# Nanobody mutations against a Pelagibacterales glyoxalase-family protein

The target is a glyoxalase/fosfomycin resistance/dioxygenase domain-containing protein from Candidatus Pelagibacterales. The sequence used may be just one domain of it.

Target sequence: MKGFVMIGTNDLESSAKFYDKLLDIIGLKAIYSDNKRIGYAHRDEDDVEFYVTKPANGDVATCGNGTQVSFSTDSREKVNNFHKVGMDIGGKNEGLPGIRPSGGDVYYAYVRDLDGNKICAYTNSEI

The binder is a 112-residue nanobody, numbered sequentially along its chain rather than by an antibody scheme.

Starting design: EVQLVESGGGLVQAGGSLRLSCVASGIAVSDSFMAWYRQPPGNERDWVATIGRSYTDYADSVKGRFTVSRDNAKNTLYLQMNSLEPEDTATYYCWDIRRRIWGQGTLVTVSS

Predicted structure:
Amino acid sequence: MKGFVMIGTNDLESSAKFYDKLLDIIGLKAIYSDNKRIGYAHRDEDDVEFYVTKPANGDVATCGNGTQVSFSTDSREKVNNFHKVGMDIGGKNEGLPGIRPSGGDVYYAYVRDLDGNKICAYTNSEI
Amino acid sequence: EVQLVESGGGLVQAGGSLRLSCVASGIAVSDSFMAWYRQPPGNERDWVATIGRSYTDYADSVKGRFTVSRDNAKNTLYLQMNSLEPEDTATYYCWDIRRRIWGQGTLVTVSS
């Protein structure tokens, strides 16, 4: 993505622990940190691709209905592991690893994070 | 193995200046994402500044007074602190963002 996405959290410390583990599966590491937000990017990238943040207005964070953040990966094994790790670290299932009718041969998995945000890993790879 | 060692803390009067150092080993500071945090007596750690390869960012309370920088030849991160105030009294820590590694900390005491 030529840009970044920002999602809200009500507990930055817990969300940082969650995303450190989850995003490591698919090659993202934290590269920015302050009191309000943690920023993640693929290894060797200088620009943040994904932030988890306390809301700028100070109100309770909500997860928008119909919103999803999706991460491309290079193997079905990483998609499987993303879902498995997501469940192990306190996420909720939103879609088991597999092919979707509307997605052709693309392989997806979905989890809800600790604040209910919908997070997807996918790959175009057959393996 | 990565290690971070802070130094340069001490007692300073309000309005004074101090430069903290964080010497790194096991990583190259030039290729790192680093931060300074501080822990005032009886309080939680609080963010001060962050430095990446091409950016720096500062907490509002220190903006204009503190400058983070690095010396690649010495593999050292610096925090230059000017116009110090009693509220800046804290133990200061450097932090490797990717590896989640803290230094030991260095105490700064600002007297009025």

The target's site centres on a strand running from K29 to S33 and the loop residues D34 and N35 after it. Nearby are strand residues R37, I38 and Y40, helix residues A16 and D20, and an acidic loop of D44, E45 and D46. The structures and binding effects described here may be plausible, but all are computed and none is measured.

At the start, the binder's CDR1 touches the target's I31, CDR2 reaches from the strand to the acidic loop, and CDR3 covers the strand and meets D20. Framework residues hydrogen-bond to the target's S33 and N35. Each mutant is built on the best design so far and compared with it.

## T to Y at position 50 and R to Y at position 98

This mutant ranks lower, and the starting design stays. In CDR2, T50 lies against the target's Y32 and hydrogen-bonds to the S33 backbone. In CDR3, R98 rests on the target's K29, near the like-charged R43. The tyrosine pair cannot be placed reliably on the target. A ring may crowd position 50, but either mutation could be responsible.

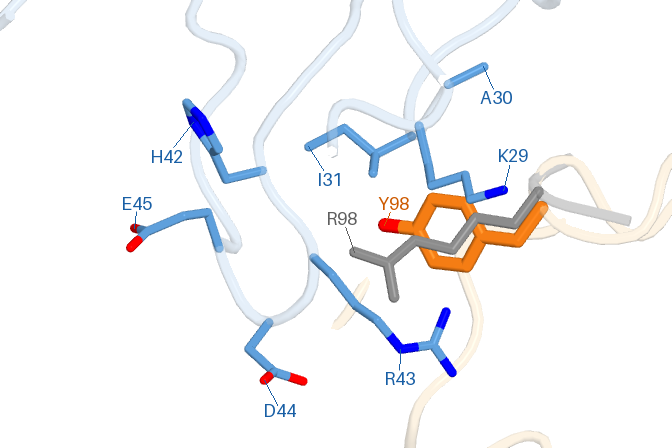
R to Y at position 98, overlaid on the earlier pose near target K29, A30 and R43, with the old side chain gray, the new one orange and target residues blue. Dashes in these pictures mark polar contacts in a single prediction; the text follows the consensus of the predictions, so the two can differ.

## F to K at position 33

Predicted affinity decreases, so lysine is not kept. The CDR1 phenylalanine makes a nonpolar contact with the target's I31, whereas the mutant's binding position is uncertain. A flexible, charged side chain probably covers isoleucine less well than an aromatic face does, even with acidic residues nearby.

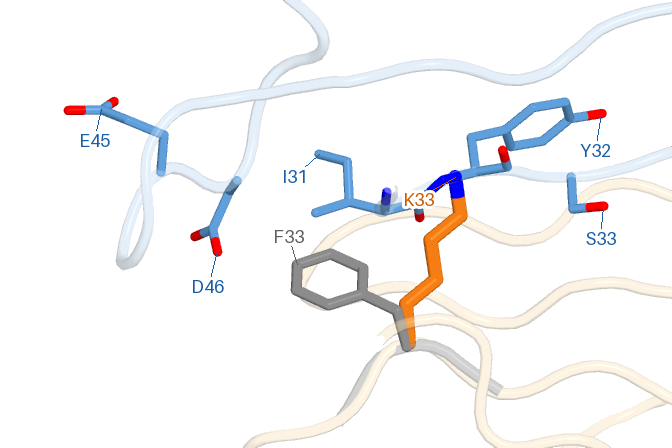
F to K at position 33, overlaid on the earlier pose beside target I31, E45 and D46.

## Y to L at position 55

The mutant ranks about level with the starting design, which is retained. Leucine keeps this CDR2 position against the target's Y32 but cannot make tyrosine's hydrogen bond to the I31 backbone. That bond appears dispensable here.

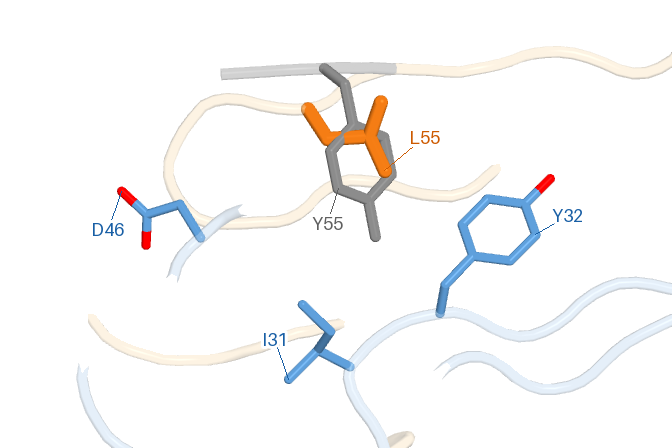
Y to L at position 55, with target I31, Y32 and D46.

## F to W at position 33, T to N at position 50 and I to V at position 97

Predicted affinity increases greatly, and this becomes the best design so far. W33 keeps the contact with the target's I31, reaches D44 and hydrogen-bonds to D46, as its ring NH allows. N50 preserves threonine's contacts, and V97 in CDR3 covers the target's A30 to S33 just as isoleucine does.

The surroundings shift too. The binder's R53 trades its salt bridge with the target's D46 for one with D44, and the backbones of R53 and S54 now bond to the target's D46. The backbone of framework R45 replaces the binder's own D46 as a partner for the target's N35. Tryptophan adds the most visible contacts, but the gain belongs to the three mutations together.

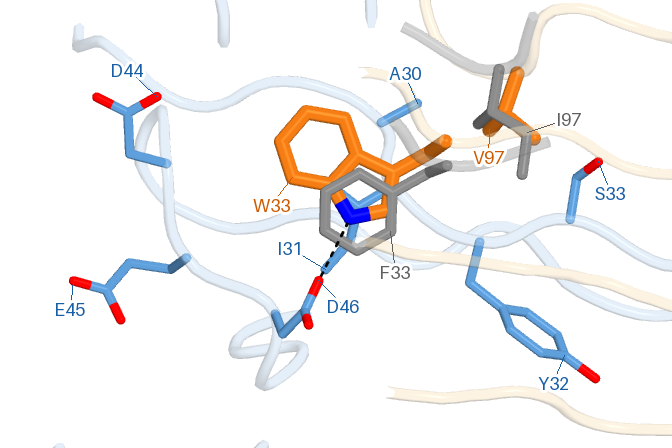
I to V at position 97 and F to W at position 33, with target A30 to S33 and D44 to D46.

## R to Y at position 53 and W to S at position 95

The mutant underperforms badly in silico and is dropped. Tyrosine cannot reproduce the salt bridge from R53 in CDR2 to the target's D44. Serine removes a large CDR3 ring that only grazes the target's S33 but may support the nanobody itself. No dependable complex emerges, and the two effects cannot be separated here.

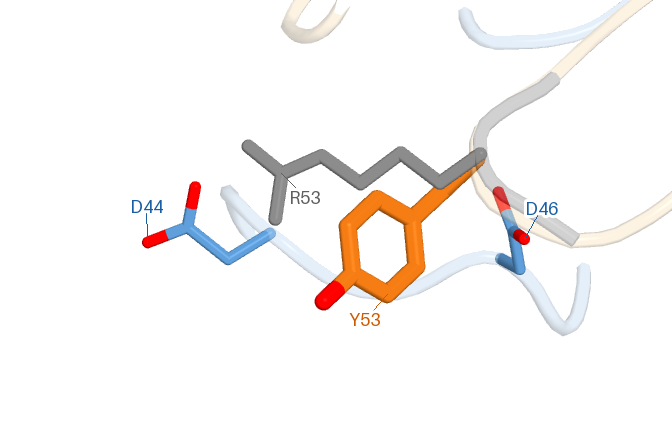
R to Y at position 53, overlaid on the earlier pose near target D44 and D46.

## R to Y at position 53, S to Y at position 54 and V to A at position 97

This combination ranks far lower and is set aside. Besides removing the arginine, it replaces a small CDR2 serine that hydrogen-bonds to the target's D46 and shortens the side chain covering A30 to S33. Any of these could explain why the binder's placement becomes uncertain.

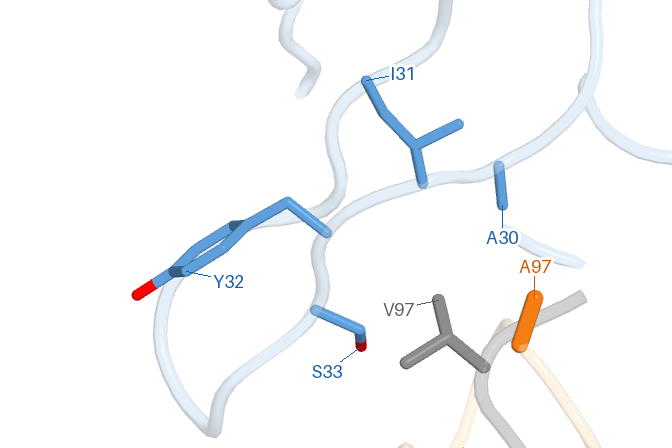
V to A at position 97, with target A30, I31, Y32 and S33.

## R to Y at position 53

Alone, this mutation gives a much poorer predicted binder, so arginine stays. The contacts of R53 with the target's D44 and D46 give way to an unreliable pose. Tyrosine here is therefore enough to account for the two preceding losses, whether through missing charge or awkward bulk.

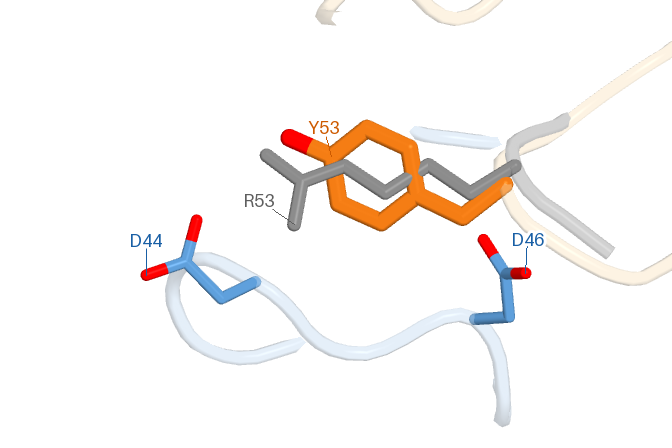
R to Y at position 53, with target D44 and D46.

## R to I at position 53, S to N at position 54 and R to F at position 98

Predicted affinity decreases sharply, and none of these is kept. Isoleucine offers the target's acidic loop no charge, asparagine alters a partner of the target's D46, and phenylalanine replaces the side chain resting on K29. The complex is too uncertain to show new contacts, though losing R53 is again a likely contributor.

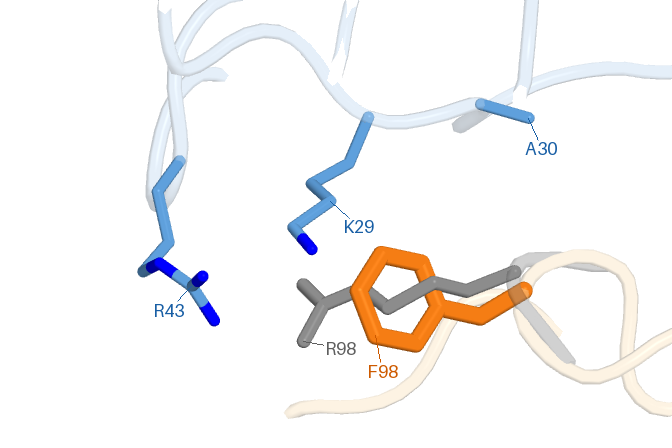
R to F at position 98, overlaid on the earlier pose near target K29, A30 and R43.

## R to G at position 53

The glycine mutant also ranks far lower and is discarded, with no trustworthy pose. Glycine cannot crowd anything, so bulk alone does not explain the losses at this position. Arginine probably supplies favorable charge beside the target's D44 and D46, and may help hold the CDR2 backbone in place.

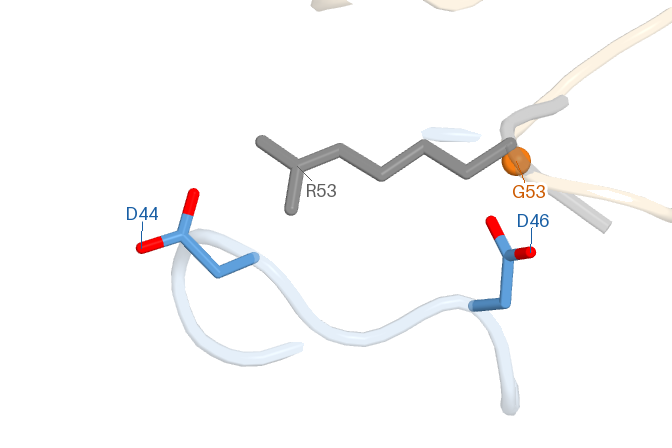
R to G at position 53, overlaid on the earlier pose beside target D44 and D46.

## R to Q at position 98

This mutant outperforms the best design so far in silico and takes its place. Where arginine leans on the target's K29, glutamine contacts A30 and hydrogen-bonds to its backbone. A neutral amide plausibly suits this patch because it can bond to the strand without bringing positive charge near the target's K29 and R43.

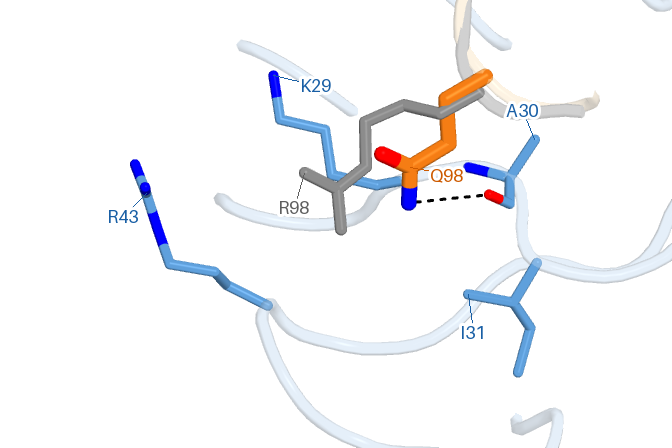
R to Q at position 98, with target K29, A30, I31 and R43.

## D to S at position 57

Predicted affinity is essentially unchanged, and aspartate is retained. D57 in CDR2 sits against the target's Y32 and hydrogen-bonds to it, while the shorter serine only brushes it. Framework W47 gains contact with that tyrosine, which may offset the loss.

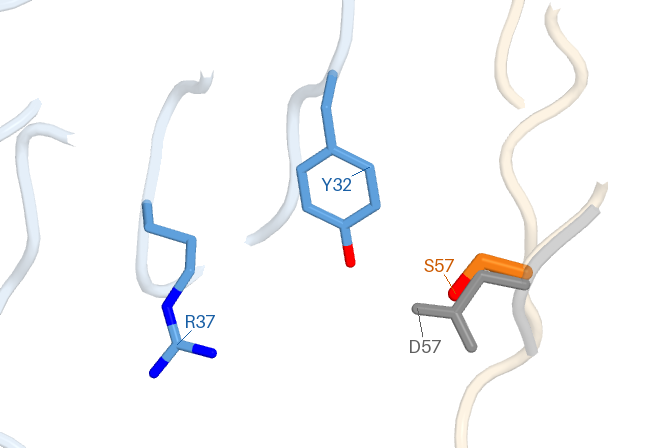
D to S at position 57, with target Y32 and R37.

## Y to W at position 55

Tryptophan makes a better predicted binder and is carried forward. It stays against the target's Y32 and gives up the hydrogen bond to the I31 backbone, bonding instead to both the backbone and side chain of the target's D46. The binder's R53 also settles against that aspartate. Since leucine loses the I31 bond with little effect, the gain likely comes from the added hold on the acidic loop.

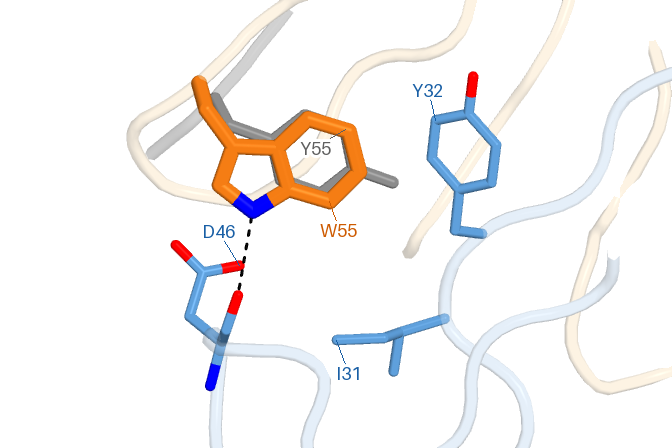
Y to W at position 55, with target I31, Y32 and D46.

## W to Y at position 95 and R to N at position 99

The double mutant ranks higher and becomes the best design so far. Both positions are in CDR3. Y95 only skims the target's S33, as tryptophan does, and neither residue at position 99 makes a lasting contact. Framework Y37 gains a hydrogen bond to the target's D34 backbone, hinting at an indirect adjustment, but the mutated residues' own contacts do not explain the result.

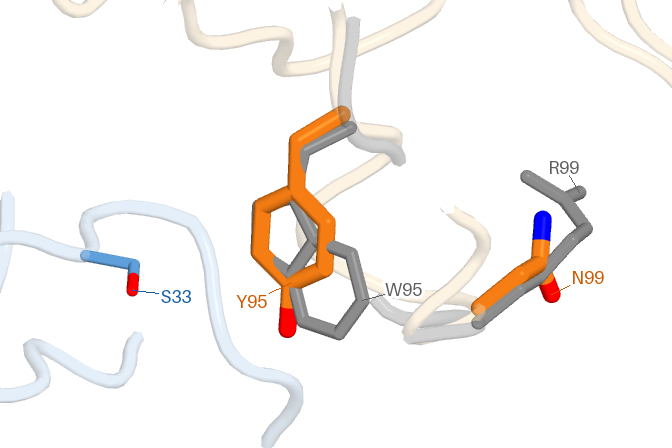
W to Y at position 95 and R to N at position 99, with target S33.

## N to P at position 50 and G to T at position 52

In silico, this CDR2 pair underperforms by a wide margin and is not adopted. Proline lacks the polar side chain that N50 presents to the target's S33 backbone, and it constrains the chain. Threonine adds bulk where glycine lies just within reach of the target's D46. Either could distort CDR2, and no reliable pose is found.

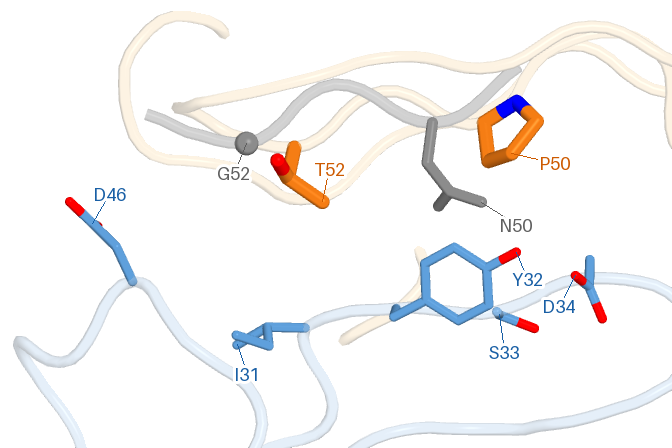
N to P at position 50 and G to T at position 52, with target Y32, S33 and D46.

## W to R at position 55 and R to F at position 100

The result is a far poorer predicted binder, so both mutations are dropped. One removes the ring spanning the target's Y32 and D46, and the other removes the CDR3 salt bridge to D20. With both ends of the interface altered and the pose in doubt, neither can be singled out.

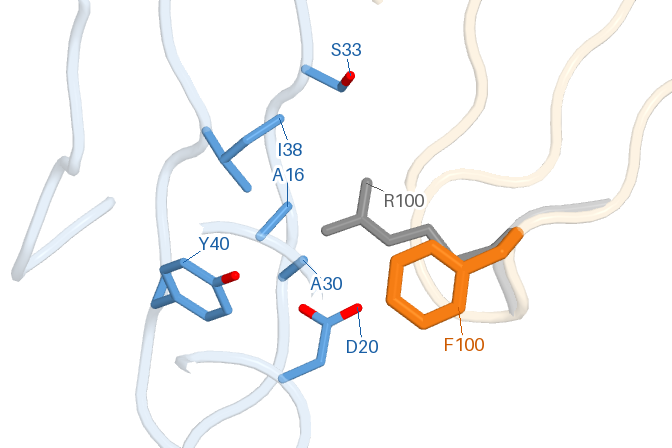
R to F at position 100, overlaid on the earlier pose near target A16, D20, I38 and Y40.

## A to L at position 35, D to N at position 57 and V to I at position 97

This mutant ranks much lower and is not kept. L35 in CDR1 newly touches the target's S33, I97 extends to I38, and N57 keeps the contacts with Y32. However, framework Y37 loses its hydrogen bonds to the target's S33 and D34 backbone, and the binder's D46 replaces R45 in bonding to N35. The added bulk may push the framework away from the strand, though no single mutation is isolated.

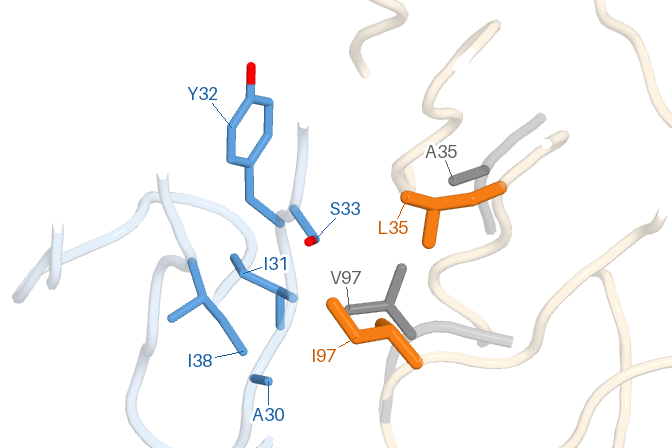
V to I at position 97 and A to L at position 35, with target A30 to S33 and I38.

## G to S at position 52, R to V at position 53 and D to N at position 57

Predicted affinity decreases steeply, leaving the best design so far unchanged. S52 gains a hydrogen bond to the target's D46, but V53 scarcely reaches that residue and lacks arginine's backbone bond to it. N57 still bonds to the target's Y32. Farther away, the binder's Y37, R45 and Q98 lose bonds to the target's D34, N35 and A30 respectively, while the binder's D46 picks up N35. The loss fits the other replacements of R53, although the accompanying mutations may contribute.

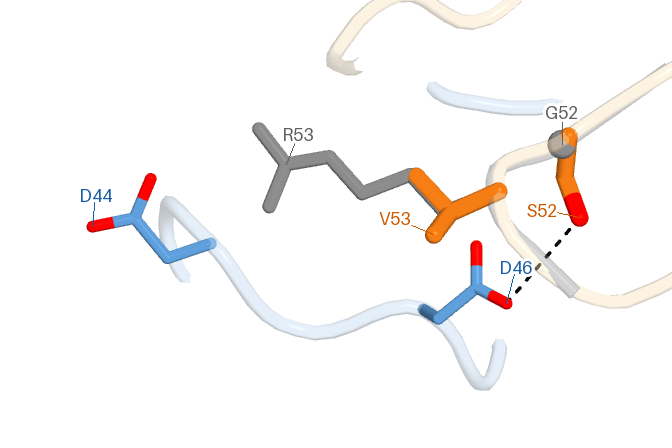
R to V at position 53 and G to S at position 52, with target D44 and D46.

## The final design and what the target favors

The best design overall carries W33, N50, W55, Y95, V97, Q98 and N99. It ranks far higher than the start, and its interface is predicted with confidence.

Final design: EVQLVESGGGLVQAGGSLRLSCVASGIAVSDSWMAWYRQPPGNERDWVANIGRSWTDYADSVKGRFTVSRDNAKNTLYLQMNSLEPEDTATYYCYDVQNRIWGQGTLVTVSS

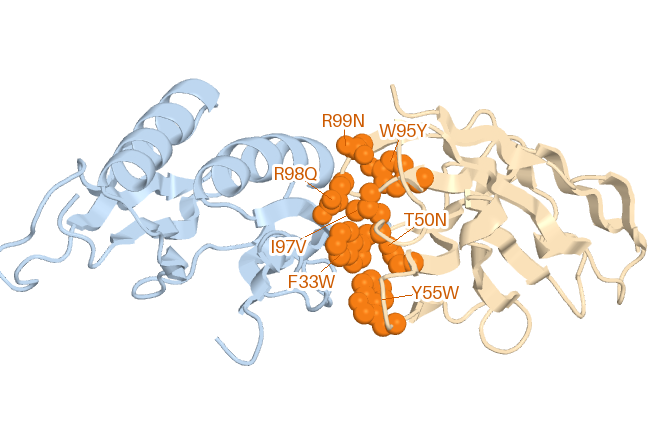
The whole final complex, with the target pale blue, the binder pale orange and side chains that differ from the start as orange spheres.

The predictions favor a binder that holds the target's strand and acidic loop together. Tryptophans at binder positions 33 and 55 do this by covering the target's I31 and Y32 respectively while hydrogen-bonding to its D46. The binder's R53 and S54 engage the same aspartate. Every mutant lacking R53 ranks far lower, although its salt bridge partner shifts and the final model shows no such bridge.

Along the strand, the models favor a compact polar residue at position 50, a branched nonpolar one such as valine at 97, and neutral glutamine at 98. Framework Y37, R45 and W47 hydrogen-bond to the target's S33 to N35. R100 pairs with the target's D20, though its value is never tested alone, and position 57 tolerates serine.

The clearest things to avoid are replacing R53 and putting lysine at position 33. Tyrosine or proline at 50 and extra bulk at 35 or 52 are also suspect, but appear only in combinations. Added contacts are not enough to raise predicted affinity when hydrogen bonds to the target's backbone are lost elsewhere.